# An antibody Fv against a DUF503 protein from Thermanaerovibrio

A glutamate on a β-strand of the target lies among the antibody's heavy-chain loops, flanked by leucines and close to a helix. The target is a DUF503 domain-containing protein from Thermanaerovibrio, possibly one domain of it. Every structure and binding effect described here is a prediction, however plausible, and none has been measured.

Target sequence: MTARGWIGYLKVDLLSSSFQTLKDRRSWIRSTLDQARGKFNVSVGDLSPDGAVTRVTLCFALAGSSSSDVEGRLGSLRSLVSRMAEDHGLEVLDFWEEVLCDDDI

Starting design: VH: EVQLVQSGAEVKKPGSSVKVSCKASGYNFSISLMHWVRQAPGQGLEWIGYIIPLDGETKYAQKFQGRVTLTSDKSTSTAYMELSSLRSEDTAVYYCARKYEGGMYLDVWGQGTTVTVSS VL: DIQMTQSPSSLSASVGDRVTITCRASEHIHNFLSWYQQKPGKVPKLLIYNADNLAEGVPSRFSGSGSGTDFTLTISSLQPEDVATYYCQHLQLSYSTFGQGTRLEIK

Co-folded model of the target and the binder:
Amino acid sequence: MTARGWIGYLKVDLLSSSFQTLKDRRSWIRSTLDQARGKFNVSVGDLSPDGAVTRVTLCFALAGSSSSDVEGRLGSLRSLVSRMAEDHGLEVLDFWEEVLCDDDI
Amino acid sequence: EVQLVQSGAEVKKPGSSVKVSCKASGYNFSISLMHWVRQAPGQGLEWIGYIIPLDGETKYAQKFQGRVTLTSDKSTSTAYMELSSLRSEDTAVYYCARKYEGGMYLDVWGQGTTVTVSS
Amino acid sequence: DIQMTQSPSSLSASVGDRVTITCRASEHIHNFLSWYQQKPGKVPKLLIYNADNLAEGVPSRFSGSGSGTDFTLTISSLQPEDVATYYCQHLQLSYSTFGQGTRLEIK
Repeated sequence: MTARGWIGYLKVDLLSSSFQTLKDRRSWIRSTLDQARGKFNVSVGDLSPDGAVTRVTLCFALAGSSSSDVEGRLGSLRSLVSRMAEDHGLEVLDFWEEVLCDDDI
Repeated sequence: EVQLVQSGAEVKKPGSSVKVSCKASGYNFSISLMHWVRQAPGQGLEWIGYIIPLDGETKYAQKFQGRVTLTSDKSTSTAYMELSSLRSEDTAVYYCARKYEGGMYLDVWGQGTTVTVSS
Repeated sequence: DIQMTQSPSSLSASVGDRVTITCRASEHIHNFLSWYQQKPGKVPKLLIYNADNLAEGVPSRFSGSGSGTDFTLTISSLQPEDVATYYCQHLQLSYSTFGQGTRLEIK
């Protein structure tokens, strides 16, 4: 049986009324992305570099050896983002995710 | 303590409109999404839509598109649902419910507002 | 749009019974599934979020499980105060829907 690789993707939309400046927003984003990389060994992206002070969109990607491993790590990642958001008074507007086997690419 | 307190019962005639209020307290109203859900007598829960108070963005279920308008007033921490062109099948209890800011679920519900549409 | 189908539509059970209610999503929704309890004449109350997390103040006899498309709410030992209708819900920014509900009664 040929080994199968799995890919996980998560996109998160957030709303804030708490950032006073784009600098404050950038600092929060950096901290959140750094923690995600450190704790979950994921690739990270800021999809809203020119966004308003009130909106943040982040994405994350990871590879795993099974769908359950990828689903579990995405769940843990969602929990991290929710905690980071709550700690700074942000609202998680949406989570969008997808789990793909390499056969599906 | 997080609370959602809704306006009182309404009796309306077919073809008219109703506006239900939902006053929030105990949390940051402006960034937390407010959802609206209704329940006809003896029936299940039916999602109507939401509003984001910070910027007024709304989303409506297809069934209500064109008849429902969701608004809010940040200065009074109050959300409003207006339903127009009322019909007898719009007779229901209407709830407001807050989305938890860190999750994808409704954690606090208002007490409900009974709207009766009859001729 | 995603459809949520609950089974059974209604059931009767005895105090102390293990009760299982299921919810099936028409599409993969990961663990974005919550359960609500609505006692007669009362407003809905959150029981379970993210498929298997117990909401604050909910008795430990309630539990949730599942991911993807198939989800289960379990009451390990039915109590008289558990007479209610139970709803599952999927909620995301683009769409929300409830299951049709499961009415639970005591025999």

Numbering is sequential along each chain, so it differs from standard antibody schemes.

## 1. Light-chain S94D

Light-chain S94, in CDR-L3, has no persistent contact with the target. With aspartate here, the modelled hold is neither tighter nor looser. The new side chain also finds no partner, which probably makes its charge unimportant.

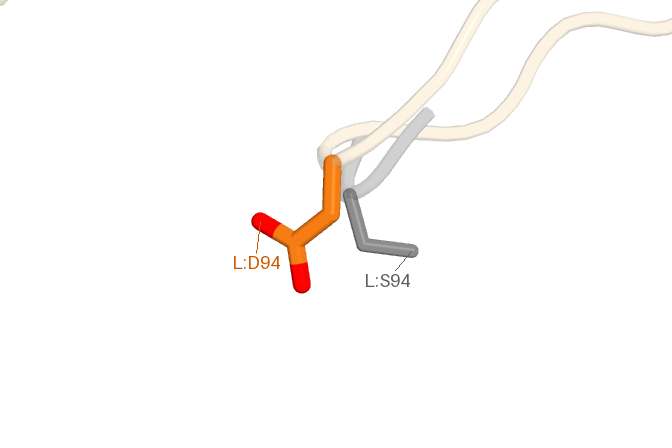
Light-chain S94D, with no target residue near enough to draw; close-ups show old side chains in gray, new ones in orange and target residues in blue. Here and below, any dashes link polar atoms that lie close in one sampled model; the text counts only contacts that most of the models share.

## 2. Light-chain L93G

Light-chain L93 packs against target L93 and D94, and its backbone hydrogen-bonds to the latter. Predicted affinity barely departs from that of the starting design. Glycine loses the packing but keeps the bond, suggesting that the leucine side chain adds little.

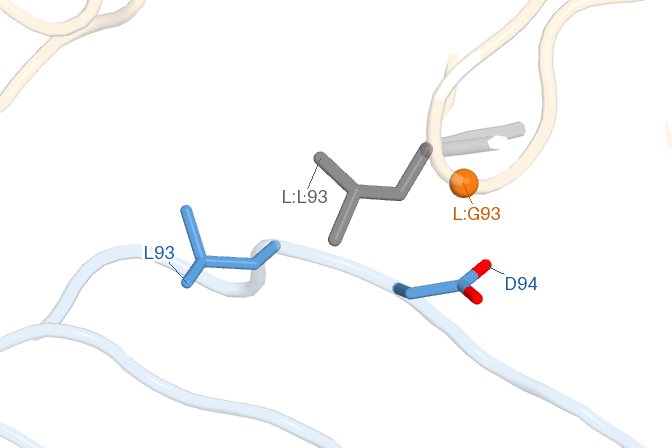
Light-chain L93G beside target L93 and D94.

## 3. Heavy-chain D55L

Heavy-chain D55, in CDR-H2, forms a salt bridge with target R55. Modelling suggests that the binder gains affinity with leucine, and the substitution is carried forward.

Leucine rests against target L15, while both the original bridge and one from heavy-chain E57 to target R55 disappear. Covering a nonpolar side chain may be worth more here than ion pairs that compete with water.

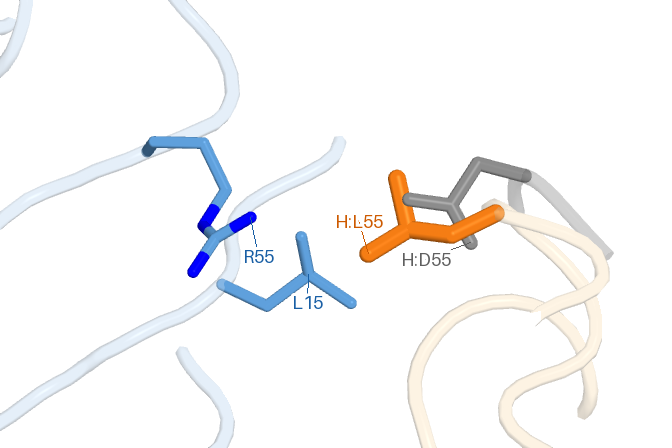
Heavy-chain D55L with target L15 and R55.

## 4. Light-chain S94M

In the current design, light-chain S94 just grazes target D94. The methionine mutant roughly matches the best design so far in predicted binding and is not kept. Its longer side chain makes no closer contact, so it probably buries little extra surface.

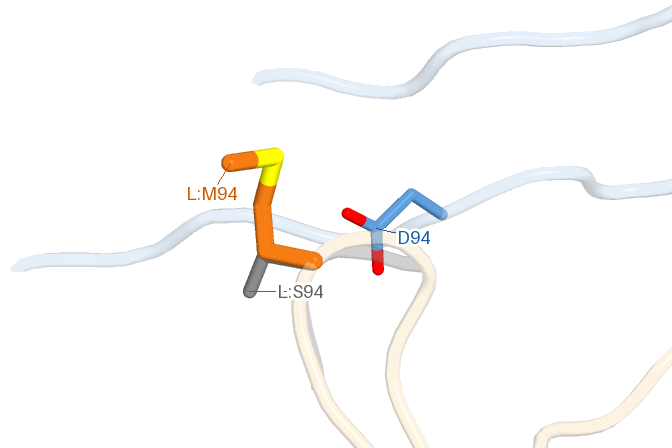
Light-chain S94M near target D94.

## 5. Heavy-chain L54G+L55D and light-chain Q92T

Both heavy-chain leucines touch target L15, and L54 also meets target T54. Light-chain Q92 hydrogen-bonds to target D94 and the backbone of target F95. The predicted hold becomes far looser.

No reliable pose emerges. Removing both leucines plausibly uncovers target L15, but the three substitutions cannot be separated.

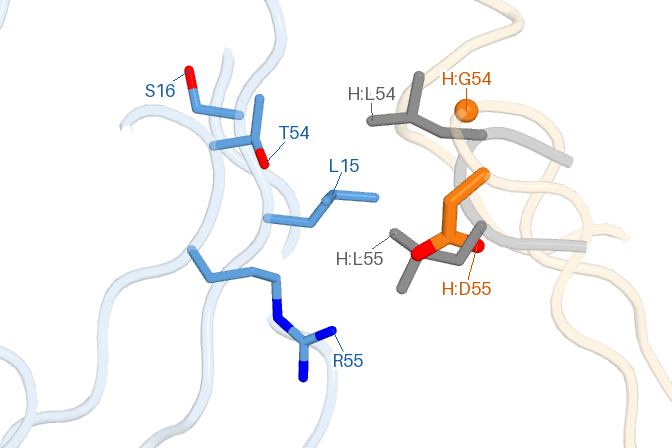
Heavy-chain L54G+L55D with target L15, S16, T54 and R55.

## 6. Heavy-chain S32Y and light-chain F32L+S94T

Heavy-chain S32 brushes target E91, and light-chain S94 brushes target D94. Light-chain F32, in CDR-L1, lies against target R78 and F95. Computed affinity declines steeply from the best design so far.

Leucine still reaches target R78 but loses F95, tyrosine gains no real contact, and threonine has no steady partner. Light-chain Q92 also loses its bond to target D94. An aromatic ring suits both an arginine and a phenylalanine, so its removal may contribute.

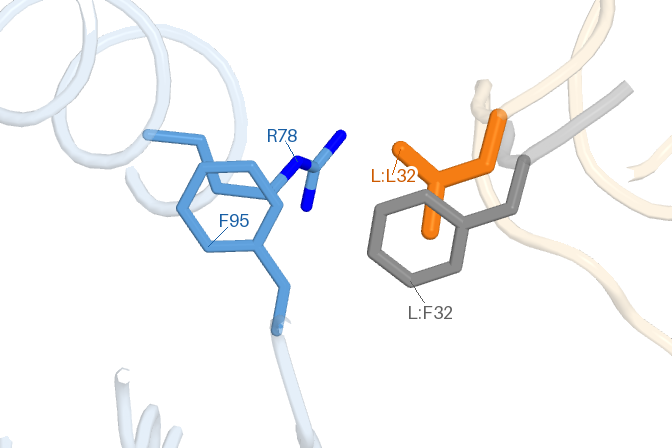
Light-chain F32L with target R78 and F95.

## 7. Heavy-chain S30N+K99W+M104N

Heavy-chain S30 lightly touches target S17. In CDR-H3, K99 pairs with target E91 and hydrogen-bonds to the backbone of target V92, while M104 covers target D94 and F95. Modelling indicates a large loss of affinity.

The mutant cannot be placed with confidence. Tryptophan cannot supply lysine's charge, and asparagine is shorter and more polar than methionine; either could disrupt recognition of the strand.

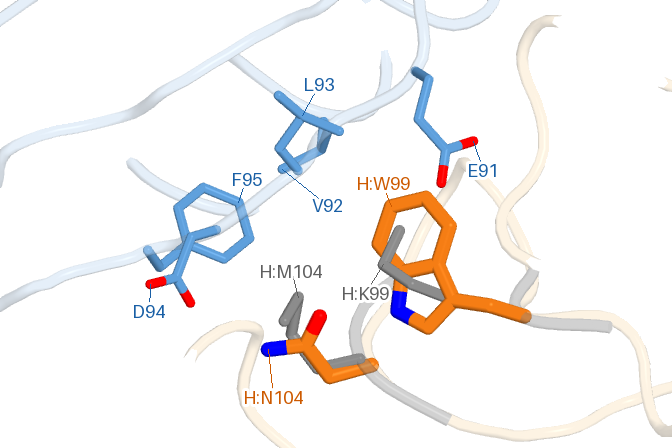
Heavy-chain K99W+M104N, laid onto the earlier design's pose, with target E91, V92, L93, D94 and F95.

## 8. Heavy-chain I31F+L55F and light-chain L93F

Heavy-chain I31, in CDR-H1, nestles among target L15, S17, L90 and E91. Heavy-chain L55 touches target L15, and light-chain L93 contacts target D94. In prediction, this set falls far short of the best design so far.

The pose is too uncertain to give new contacts. Three rigid rings may crowd surfaces that accommodate smaller aliphatic groups.

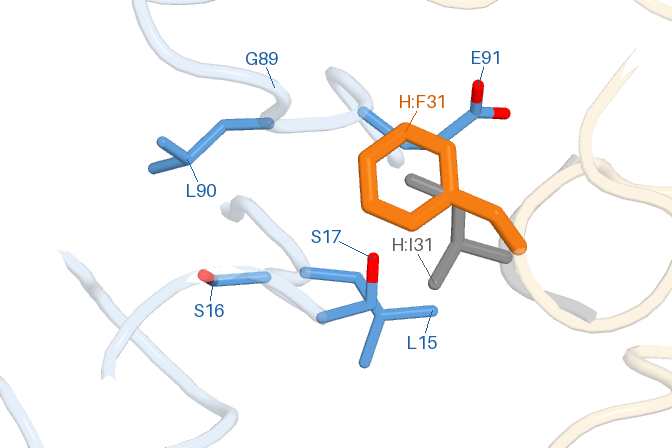
Heavy-chain I31F among target L15, S17, L90 and E91.

## 9. Heavy-chain E101P+G102T and light-chain L93R

Heavy-chain E101 lies against target E91 and shares a backbone hydrogen bond with target V92. The backbones of heavy-chain G102 and light-chain L93 bond to target S82 and D94, respectively. The modelled hold tightens, and all three substitutions are carried forward.

Those backbone bonds survive. Threonine adds packing against target S82, A85 and E86 on the helix and V92 on the strand. Arginine touches target W96, bonds to the backbone of E97 and forms a salt bridge with E98. Proline removes a negative charge beside target E91, which now accepts a bond from heavy-chain S32, and may stiffen the loop. Better filling and charge matching probably outweigh lost bonds from heavy-chain Y100 and light-chain Q92, though no single substitution can be credited.

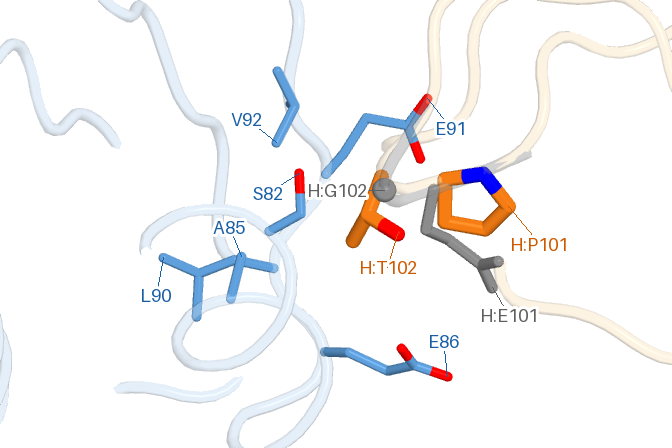
Heavy-chain E101P+G102T with target S82, A85, E86, E91 and V92.

## 10. Light-chain N31D

Light-chain N31 hydrogen-bonds to target R78. Predicted affinity stays level with the best design so far, and the substitution is set aside. Aspartate turns the bond into a salt bridge, but the cost of drawing a charge out of water may cancel the gain.

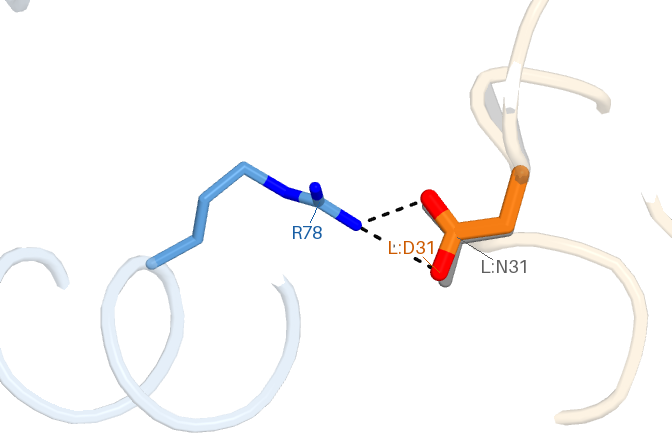
Light-chain N31D beside target R78.

## 11. Heavy-chain L54G+T102G and light-chain Q92T

Heavy-chain L54 touches target L15, heavy-chain T102 sits between the target's helix and strand, and light-chain Q92 bonds to the backbone of target F95. Modelling suggests that the binder loses affinity.

Positions 54 and 92 lose steady contact, while glycine 102 retains only its backbone bond to target S82. Heavy-chain Y100 regains target E86, but this apparently cannot offset the reduced packing.

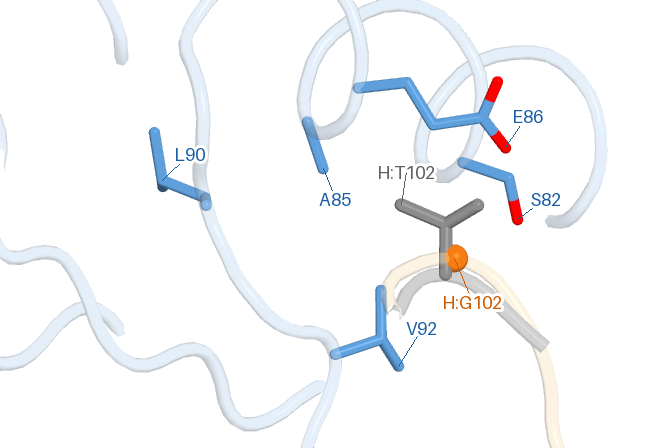
Heavy-chain T102G with target S82, A85, E86 and V92.

## 12. Heavy-chain L54K and light-chain N31D+Q92T

The old residues contact target L15, R78 and the F95 backbone, respectively. This set is predicted to outperform the best design so far and replaces it.

Lysine lies along target L15 and T54; its methylene groups can provide nonpolar contact while the charged tip stays in water. Aspartate pairs with target R78, and threonine only skims target D94. Heavy-chain Y100 and T102 both gain bonds to target E86, and light-chain R93 trades target E98 for D13. Since N31D alone makes little difference, the gain probably involves the other substitutions or their combination.

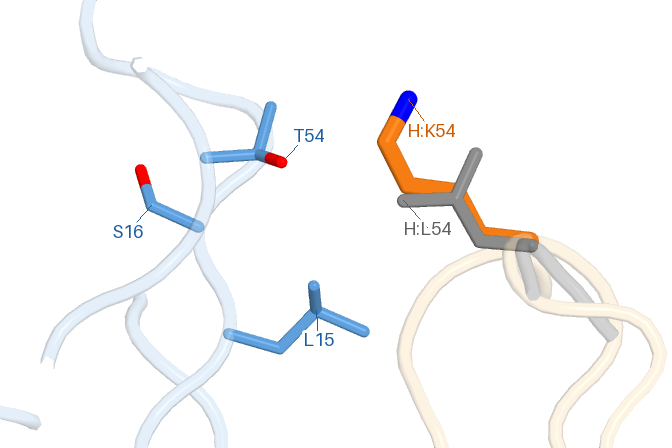
Heavy-chain L54K with target L15, S16 and T54.

## 13. Heavy-chain N28Q+I31T and light-chain T92D

Heavy-chain N28 hydrogen-bonds to target S17, heavy-chain I31 packs against target L15 and E91, and light-chain T92 skims target D94. The computed hold is looser.

Glutamine touches target S17 without the bond, threonine contacts target L15 and S17 but not E91, and aspartate places a like charge near target D94. Light-chain H30 also loses its bond to target E71. Any of these could contribute.

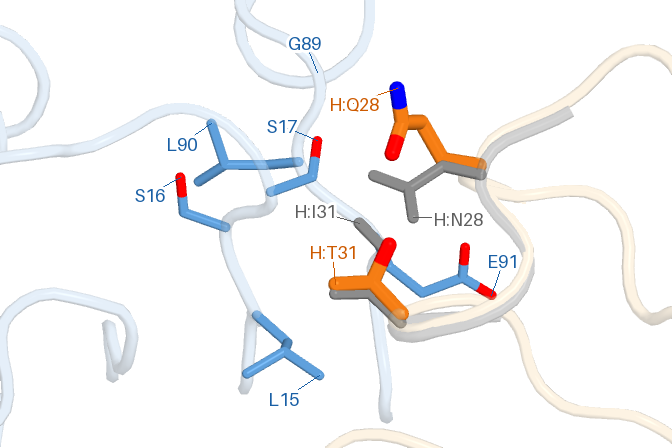
Heavy-chain N28Q+I31T with target L15, S17 and E91.

## 14. Heavy-chain I31R

Heavy-chain I31, against target L15 and E91, now changes alone. Predicted affinity drops far below the best design so far.

Arginine leaves both partners to touch target G89 and bond to the backbone of target L90. Nearby, heavy-chain N28 loses its bond to target S17 and heavy-chain L33 its packing on target E91. The site appears to need a compact nonpolar group, despite the neighboring acid.

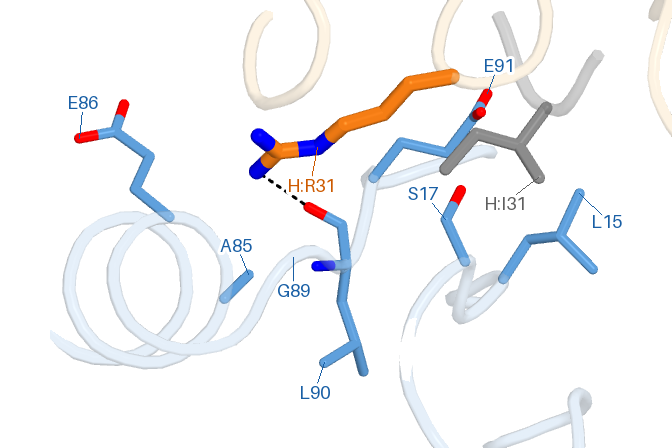
Heavy-chain I31R with target L15, G89, L90 and E91.

## 15. Heavy-chain L33S+L55W and light-chain F32Y

Heavy-chain L33 rests on target E91, heavy-chain L55 on target L15, and light-chain F32 on target R78 and F95. Modelling points to a large loss of affinity.

Serine loses steady contact. Tryptophan touches target L15 and R55, but heavy-chain K54 loses its packing, perhaps through crowding. Tyrosine keeps the ring's contacts and adds a hydrogen bond to target E97, without rescuing the mutant.

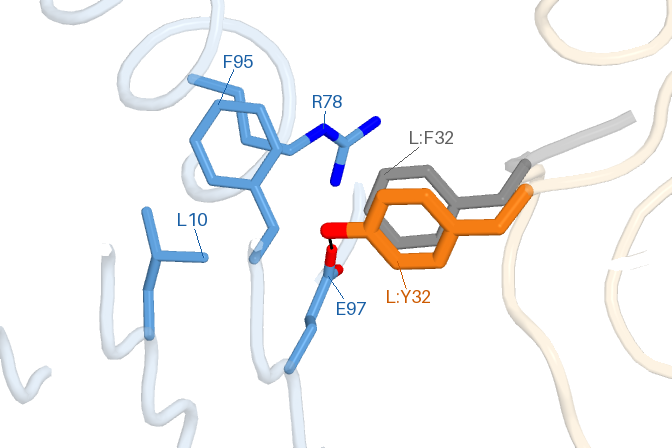
Light-chain F32Y with target R78, F95 and E97.

## 16. Heavy-chain L33T+L55D and light-chain F32Y

The same three residues change, starting from their contacts with target E91, L15, and R78 and F95. This set is predicted to underperform the best design so far by a wide margin.

Position 33 exchanges packing for a backbone bond to target E91, aspartate exchanges target L15 for a bridge to R55, and tyrosine again bonds to target E97. Polar bonds seem poor compensation for the leucines, although tyrosine's own effect remains unresolved.

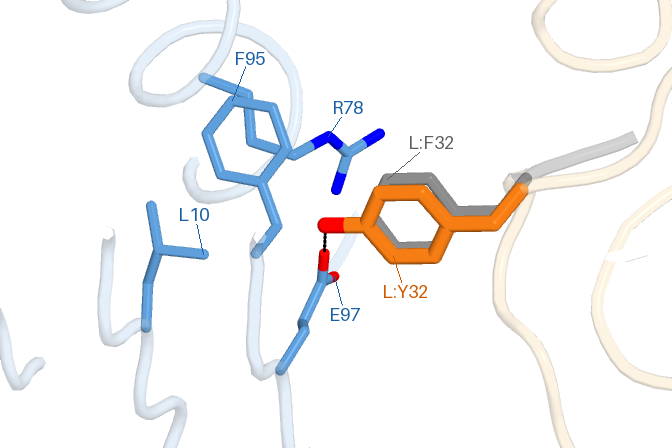
Light-chain F32Y in this mutant, with target R78, F95 and E97.

## 17. Heavy-chain I31V+L55F and light-chain F32W

Heavy-chain I31 and L55 share target L15, with I31 also touching target E91; light-chain F32 spans target R78 and F95. The predicted hold is much looser.

Valine keeps target L15 but trades E91 for S17. Phenylalanine retains target L15, while heavy-chain K54 again loses its packing beside an aromatic neighbor. Tryptophan extends to target W96 and E97, and light-chain H30 loses target E71. Larger rings may be displacing useful neighbors.

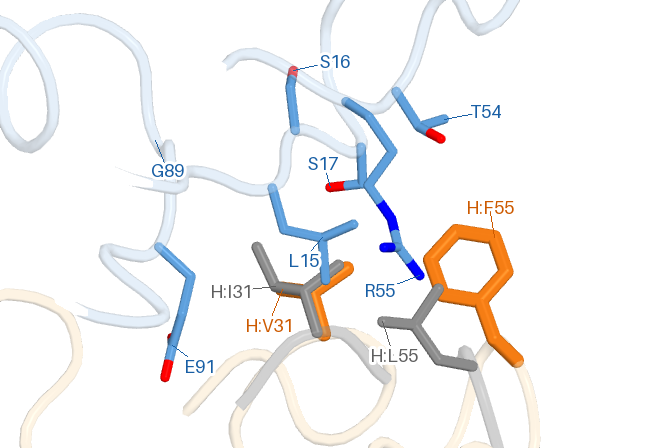
Heavy-chain I31V+L55F with target L15, S17, T54 and R55.

## What the target asks of a binder

The best design overall is mutant 12, which carries heavy-chain L54K+D55L+E101P+G102T and light-chain N31D+Q92T+L93R. Its interface is confidently modelled, and its predicted binding is far better than that of the starting design.

Final design: VH: EVQLVQSGAEVKKPGSSVKVSCKASGYNFSISLMHWVRQAPGQGLEWIGYIIPKLGETKYAQKFQGRVTLTSDKSTSTAYMELSSLRSEDTAVYYCARKYPTGMYLDVWGQGTTVTVSS VL: DIQMTQSPSSLSASVGDRVTITCRASEHIHDFLSWYQQKPGKVPKLLIYNADNLAEGVPSRFSGSGSGTDFTLTISSLQPEDVATYYCQHLTRSYSTFGQGTRLEIK

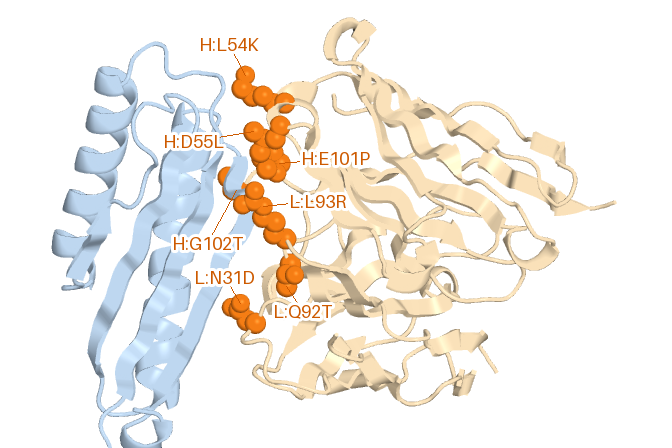
The final complex, with the target in pale blue, the binder in pale orange and side chains that differ from the start as orange spheres.

The predictions favor aliphatic cover for target L15: isoleucine at heavy-chain 31, leucine at 55 and a long side chain such as lysine at 54. Around target E91, they favor heavy-chain K99 for charge, S32 for hydrogen bonding and L33 for packing. Heavy-chain P101 and T102 preserve backbone bonds while filling the space between strand and helix. In the light chain, F32 suits target R78 and F95, and R93 finds acidic partners. Several of these preferences rest on grouped substitutions.

Light-chain 94 appears tolerant, and light-chain 31 accepts asparagine or aspartate. The predictions argue against arginine at heavy-chain 31 and, less directly, against aromatic bulk at 55, glycine at 54 or 102, and small polar residues at 33. Above all, they discourage giving up snug nonpolar packing for an extra hydrogen bond or salt bridge.